The starting design is a 126-residue nanobody (VHH) set against an ATP-binding protein, of which the chain shown may be a single domain. It lies across a strand and a neighboring helix of the target, touching them with its CDR3 loop, part of CDR1 and one face of its framework. The structures and binding changes described here are all computed predictions, not experimental observations.

Target sequence: MTDADGQRDESGSGPVSIGRMTLYPEPESVARARRWFRKFLDPYDLSCSLDDCVLMISELVTNAILYGEAEDEWRVRVEWWRVNEALRVDVHNPGFPAHVRMRQPTADEAHGRGLCLVNELSDSWSAGPSPFGGTVVSFLVDGAWKS

Starting binder sequence: QVQLQESGGGLVQAGGSLRLSCAASGNTSSIAIMGWYRQAPGKERELVASIDNGGSTNYADSVKGRFTISRDNAKNTVYLQMNSLKPEDTAVYYCAAEVVTRIAPGSPANEVNVYWGQGTQVTVSS

The two are predicted to dock like this:
């Protein structure tokens, strides 16, 4: 029975957690997420744009605060992962599964613009049910690490 | 688990001074950043000042030159010296601690959690 970290994939080299944080649903949390994201990645040699990733984190955290359940007792959870050569970032909103989808710039542009930068700057993104309850939105940047 | 206790708030005349204190207890060795935030009636909570373990500080533009944050590492206490107080500084002031721990023993990955105090009222009369 394995009681270690539980961070293994099928080949024994699964997603590796880089870090995580829990944020109150308040505007100051966006700046906190940016600051800690940079700090967590500081020891790594990145070949992707850290500034682009920071923009994407800002969009996802802002989106989670605006479209999640705005109660004092709920929190946004952010997780950073190394997945082989990619960086994956997960932003969990513990409220209802929100209708968080990639939006085209036509209808509902205010909401869609919150996710259009993630679509443009990431190699892929997804949204779905969170294992912590609510919704998770994730983005992936391939070839993120110089080694 | 970190607990924060603020003190030093009160009523003061414009131009006066107050010193706020925030004592941290519990798992204090993992605190990476401590800071002061404030919330005036009808407004969002905003950063006032923060200080990290290396002594690097950050201040809101509205308080630069008037407020000073400092830390006594031995006591796990941060202070906010507030000089030249203005009525606009009236707010509930909250202490916050940003705590960094490893996700699991032996893991290179870290977790950040934020803990808040109960707040202390500062009222500046004209």
């Amino acid at each position: 029975m394995t009681d270690a970290d539980g961070q293994r994939d099928e080949s024994g080299s699964g997603p590796v957690s880089i870090g995580r944080m829990t944020l109150y649903p308040e505007p100051e949390s966006v700046a906190r997420a940016r600051r800690w994201f940079r700090k967590f990645l500081d020891p790594y040699d990145l070949s992707c744009s850290l500034d682009d990733c920071v923009l994407m984190i800002s969009e996802l955290v802002t989106n989670a605060i605006l479209y999640g359940e705005a109660e004092d007792e709920w929190r946004v959870r952010v997780e950073w992962w190394r997945v082989n050569e990619a960086l994956r970032v997960d932003v969990h909103n513990p409220g209802f599964p929100a209708h968080v989808r990639m939006r085209q710039p036509t209808a509902d542009e205010a909401h869609g613009r919150g996710l259009c930068l993630v679509n443009e700057l990431s190699d892929s993104w997804s949204a779905g049910p969170s294992p912590f309850g609510g919704t998770v939105v994730s983005f992936l940047v391939d070839g993120a690490w110089k080694s | 688990q970190v607990q924060l206790q603020e003190s030093g708030g009160g009523l003061v005349q414009a131009g006066g001074s107050l010193r706020l204190s925030c004592a941290a207890s519990g798992n204090t060795s993992s605190i990476a950043i401590m800071g002061w935030y404030r919330q005036a009636p009808g407004k969002e909570r905003e950063l006032v000042a923060s200080i990290d373990n290396g002594g690097s500080t950050n201040y809101a533009d509205s308080v630069k030159g008037r407020f000073t944050i400092s830390r006594d590492n031995a006591k796990n206490t941060v202070y906010l010296q507030m000089n030249s107080l203005k009525p606009e500084d009236t707010a509930v002031y909250y202490c916050a601690a940003e705590v960094v721990t490893r996700i699991a023993p032996g893991s290179p990955a870290n977790e950040v959690n934020v803990y808040w105090g109960q707040g202390t009222q500062v009222t500046v009369s004209s």

Numbering runs sequentially along each chain and follows no antibody scheme. In CDR3, the backbone of Asn110 and Val112 hydrogen-bonds to the target's strand at Arg20 and Thr22, while Glu111 pairs with the Arg20 side chain. On the target's helix, Trp36 is met by the binder's Ala32, Ile33, Val100 and Val112, and Arg32 and Arg35 by the binder's Glu98. Framework residues Tyr37, Glu44, Arg45 and Trp116 cover the target around Tyr24 to Glu28. Each step edits the template, meaning the best design so far, and is judged against it.

Step 1 is E98G, and its predicted effect on binding is, in short, far worse. In the template, Glu98 of CDR3 forms salt bridges with the target's Arg32 and Arg35 and a hydrogen bond with Trp36. Glycine has no side chain to do any of this, and the variant cannot be placed reliably on the target. Losing the acid that faces these arginines is the likely cause.

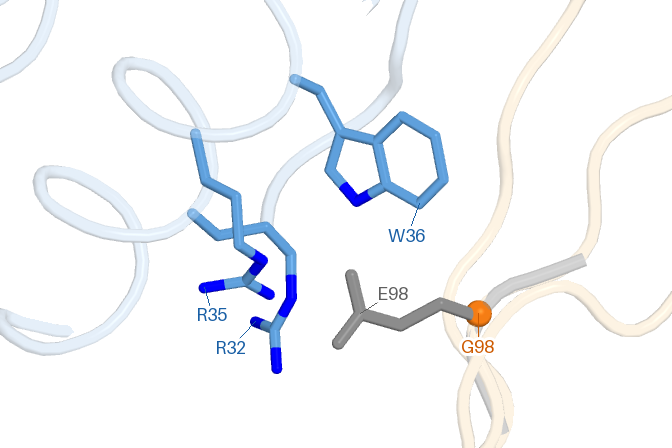
E98G laid onto the template's pose beside target Arg32, Arg35 and Trp36, with the old side chain in gray, the new one in orange and the target's residues in blue. Only one of the repeated predictions is pictured each time, with dashes for its possible hydrogen bonds; only those that persist from model to model count as bonds in the text.

Step 2 is A32Y/A109Q/N110Y. With these edits present, the binder's hold is predicted to loosen sharply. The binder's Ala32 rests against the target's Trp36, Ala109 against Ser17 and Ile18, and Asn110 against Phe40. Every replacement is larger, so crowding is plausible, but no dependable pose emerges and the loss cannot be assigned to one edit.

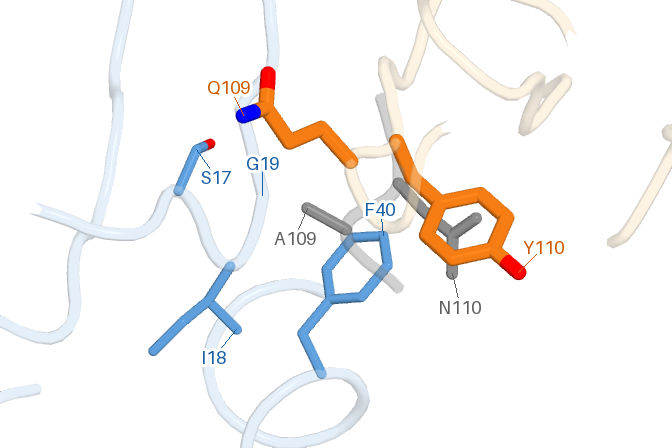
N110Y and A109Q, with target Ser17, Ile18, Gly19 and Phe40.

Step 3 is V112L. If the binder takes it on, its engagement with the target is expected to be enhanced. Val112 sits among the target's Met21, Trp36 and Phe40, a largely nonpolar pocket between strand and helix. Leucine keeps these contacts and the backbone hydrogen bonds, and also reaches the target's Arg32. Nearby, the binder's Val100 gains contact with Phe40, while Ala109 loses contact with Ser17. The longer side chain probably fills the pocket more fully, and V112L enters the template.

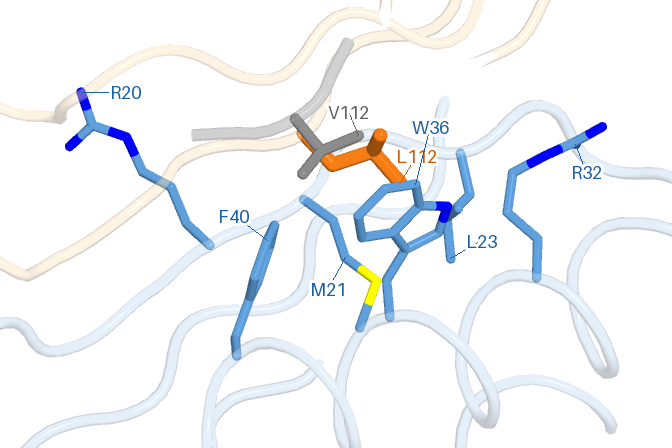
V112L, with target Arg20, Met21, Leu23, Arg32, Trp36 and Phe40.

Step 4 is E98K/N110T/L112D. Relative to the template, it seems to strongly disfavor complex formation in the prediction, which offers no trustworthy pose. Lys98 would face the target's Arg32 and Arg35 with a like charge, Asp112 would bring an acid into the nonpolar pocket, and Thr110 would put a branched side chain by Phe40. Either charge change could be enough, but this step does not separate the edits.

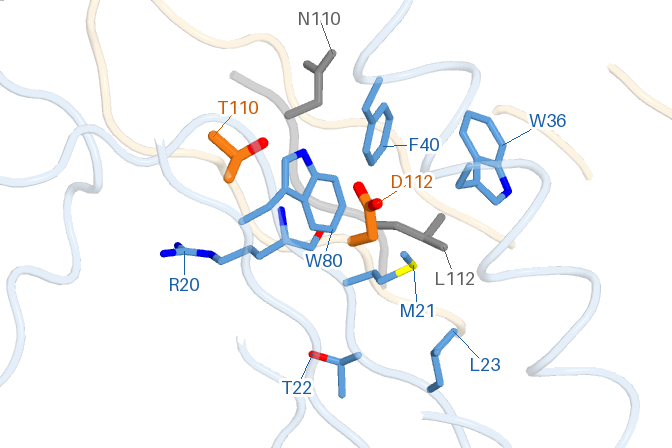
L112D and N110T laid onto the template's pose, with target Arg20, Met21, Thr22, Trp36 and Phe40.

Step 5 is E98D/I103L/V114A, and its computed effect is highly unfavorable for binding. Aspartate keeps the charge of Glu98 but is shorter, so it may fall short of the target's arginines. Leucine reshapes the binder's Ile103, which lies over target Gly19 and Arg20, and alanine trims Val114, which touches target Arg32. Each edit looks mild, yet together they leave the binder without a reliable placement, and their individual shares are unknown.

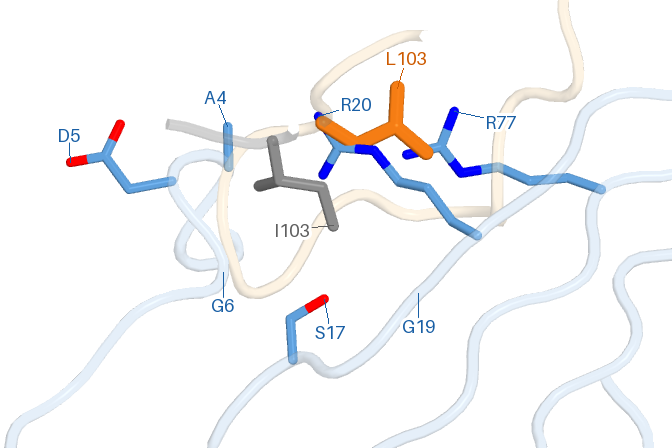
I103L laid onto the template's pose, with target residues including Ser17, Gly19 and Arg20.

Step 6 is E111K, which leaves predicted affinity severely compromised. The binder's Glu111 lies along the target's Arg20 and forms a salt bridge with it. Lysine turns that attraction into likely repulsion, right beside the backbone hydrogen bonds that tie CDR3 to the strand. No credible complex is found.

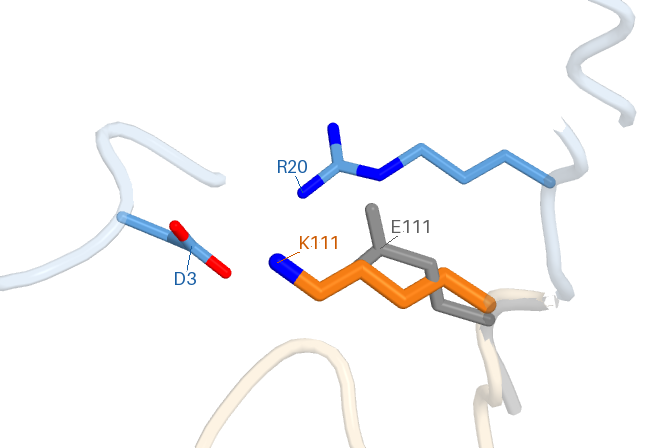
E111K, with target Asp3 and Arg20.

Step 7 is E98Q, and the modelled result can be summed up as much worse. Glutamine is nearly the size and shape of glutamate and can still form hydrogen bonds, but it cannot form salt bridges with the target's Arg32 and Arg35. As with glycine, the pose becomes uncertain. This is the cleanest sign that the negative charge at binder position 98 matters in its own right.

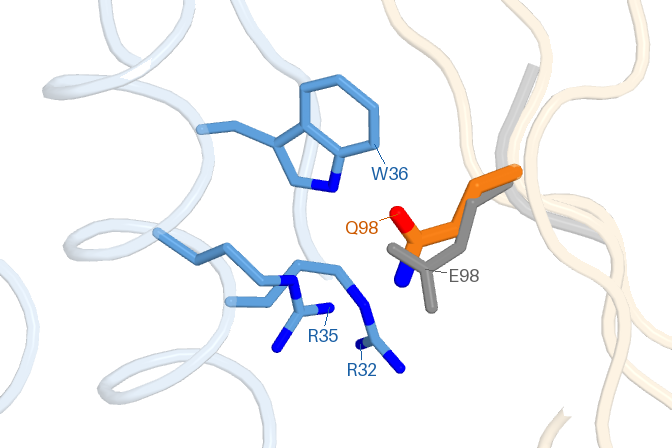
E98Q laid onto the template's pose, with target Arg32, Arg35 and Trp36.

Step 8 is L112F. With it in place, the binder's hold is expected to loosen. Phenylalanine retains leucine's backbone hydrogen bonds and its contacts with the target's Met21, Arg32, Trp36 and Phe40, and it also touches Leu23. The contacts alone therefore do not explain the decline. A rigid ring may fit the pocket less comfortably than an aliphatic chain, even while touching more of it.

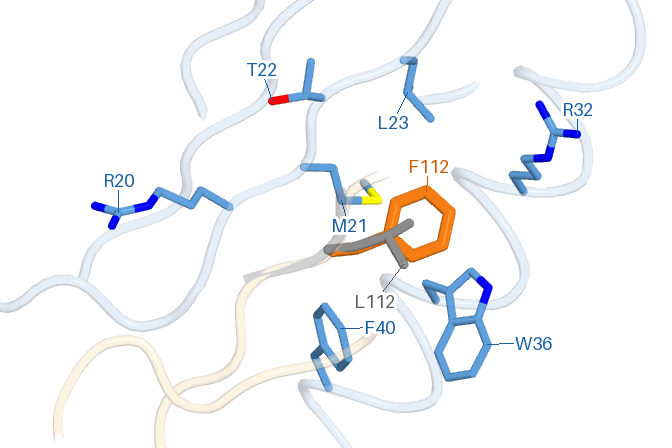
L112F, with target Met21, Leu23, Arg32, Trp36 and Phe40.

Step 9 is L112K. If the binder adopts it, predicted engagement is badly impaired, and the model cannot settle on a pose. Lysine is long and flexible, but it would carry a positive charge in among the target's Met21, Trp36 and Phe40, close to Arg32. Burying that charge probably costs far more than its hydrocarbon stem can return.

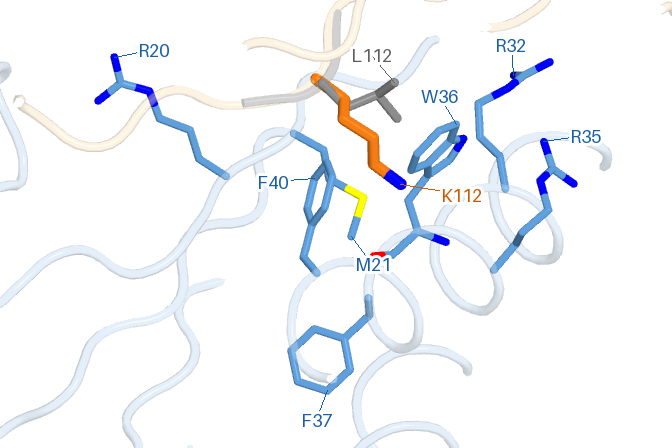
L112K laid onto the template's pose, with target Met21, Arg32, Arg35, Trp36 and Phe40.

Step 10 is V100Y, which is computed to heavily disfavor complex formation relative to the template. Val100 of CDR3 makes compact nonpolar contact with the target's Trp36 and Phe40. Tyrosine adds a large ring and a hydroxyl group, and there may be no room for them against these aromatics. With no reliable structure for the variant, crowding remains an inference.

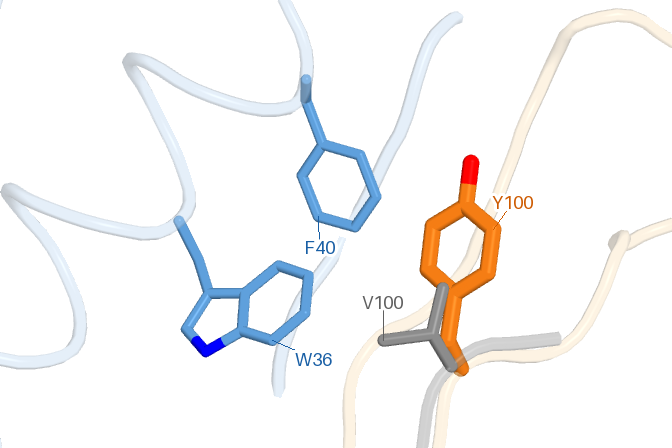
V100Y, with target Trp36 and Phe40.

Step 11 is V100F/A109K/L112I, and the predicted effect on binding is very unfavorable. Binder position 100 again receives a ring, and a long charged lysine replaces Ala109 next to the target's Ile18. Isoleucine keeps position 112 nonpolar but moves its branch closer to the backbone. No convincing pose results. The outcome agrees with V100Y, though either of the other edits could contribute.

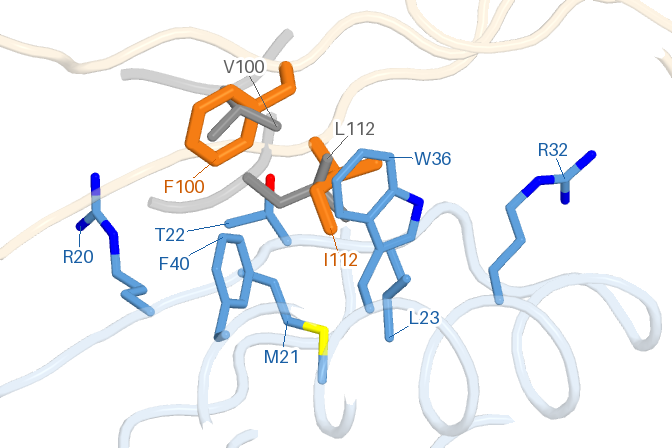
L112I and V100F, with target Met21, Arg32, Trp36 and Phe40.

Step 12 is L112P, for which modelled affinity is greatly compromised and the placement unresolved. Leu112 serves the binder both through its side chain in the pocket and through backbone hydrogen bonds to the target's Arg20 and Thr22. Proline lacks the backbone NH and resists an extended strand shape. It probably disrupts this pairing as well as leaving the pocket underfilled.

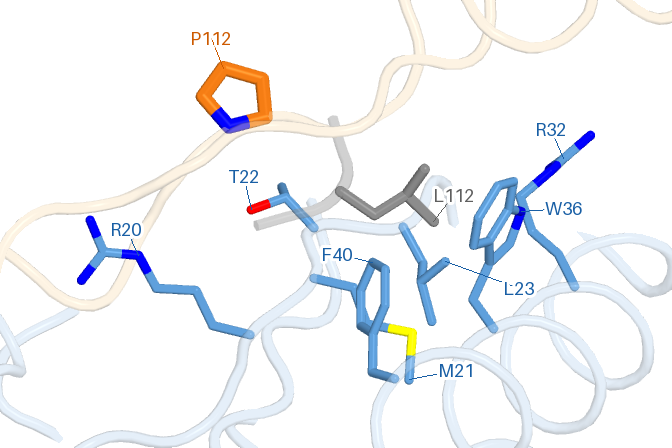
L112P laid onto the template's pose, with target Arg20, Met21, Thr22, Trp36 and Phe40.

Step 13 is A109M/N110E/L112V, and the prediction comes out far worse, without a dependable complex. Valine at binder position 112 gives back the gain of step 3, but the starting design docks with it, so it is unlikely to be the whole explanation. Suspicion falls on the bulkier Met109 by the target's Ile18, the charged Glu110 by Phe40, or the combination.

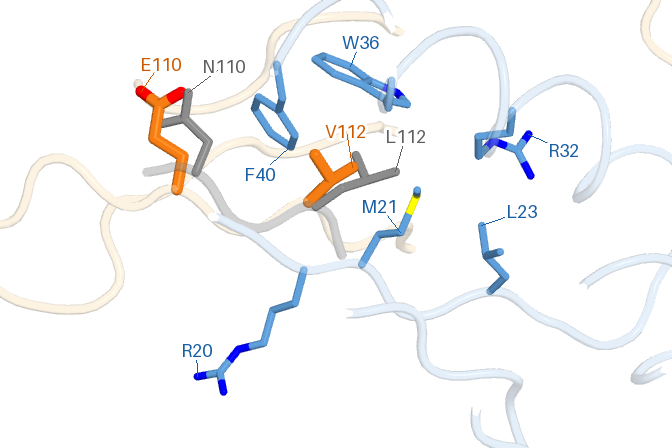
L112V and N110E, with target Arg20, Met21, Arg32, Trp36 and Phe40.

Step 14 is N110L. Provided it is present, the binder's hold is predicted to tighten. Leucine has the same partners as asparagine, with a backbone hydrogen bond to the target's Arg20 and side-chain contact with Phe40. The gain presumably comes from the quality of that contact, since a hydrocarbon suits an aromatic ring better than a polar amide of similar size. N110L joins Leu112 in the template.

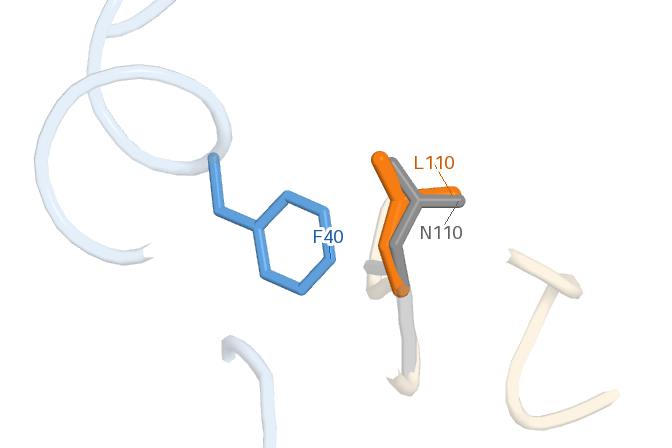
N110L, with target Phe40.

Step 15 is A32K/A109G/L112M. If the binder takes on these edits, its computed engagement is enhanced. Lys32 in CDR1 touches the target's Trp36 as alanine did, and Met112 keeps leucine's pocket contacts and backbone hydrogen bonds. Gly109 gives up alanine's contact with target Ile18 and only grazes Ser17 to Gly19. Elsewhere, the binder's Asn113 gains a hydrogen bond to target Thr22, and its Trp116 gains contact with Glu26. A more flexible loop and pocket residue may let the binder settle closer, but no edit can be credited alone. All three are carried forward.

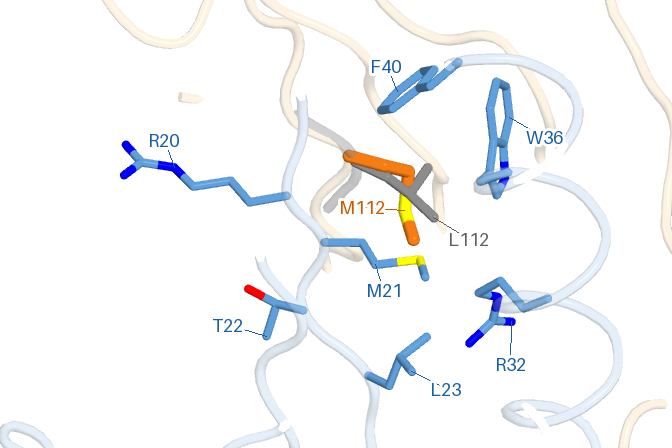
L112M, with target Arg20, Met21, Thr22, Arg32, Trp36 and Phe40.

The best design overall differs from the start by A32K/A109G/N110L/V112M. It is predicted to bind far better than the starting design, and its interface is modelled with confidence.

Final binder sequence: QVQLQESGGGLVQAGGSLRLSCAASGNTSSIKIMGWYRQAPGKERELVASIDNGGSTNYADSVKGRFTISRDNAKNTVYLQMNSLKPEDTAVYYCAAEVVTRIAPGSPGLEMNVYWGQGTQVTVSS

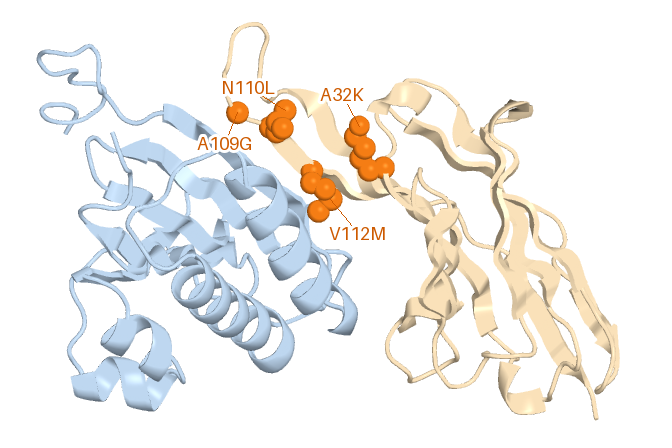
The whole final complex, with the target in pale blue, the binder in pale orange and the side chains that differ from the start as orange spheres.

For this target, the predictions favor a CDR3 that pairs with the strand at Arg20 and Thr22 through the backbone of binder positions 110 and 112, with acids placed against the target's arginines. Glu98 should stay opposite Arg32 and Arg35, where even glutamine is a poor substitute, and Glu111 opposite Arg20. The framework contacts around the target's Tyr24 to Glu28 persist in the final design but are untested by any edit.

The nonpolar surface formed by the target's Met21, Trp36 and Phe40 is best served, in these predictions, by aliphatic side chains of moderate size. That means leucine at binder position 110, valine at 100, and leucine or methionine at 112, with methionine supported only alongside Lys32 and Gly109. Position 109 is small in every design that fares well, although larger residues appear there only in combinations. The changes to avoid are removing the charge at 98 or reversing it at 111, putting a charge or proline at 112, and placing an aromatic ring at 100 or, less severely, at 112.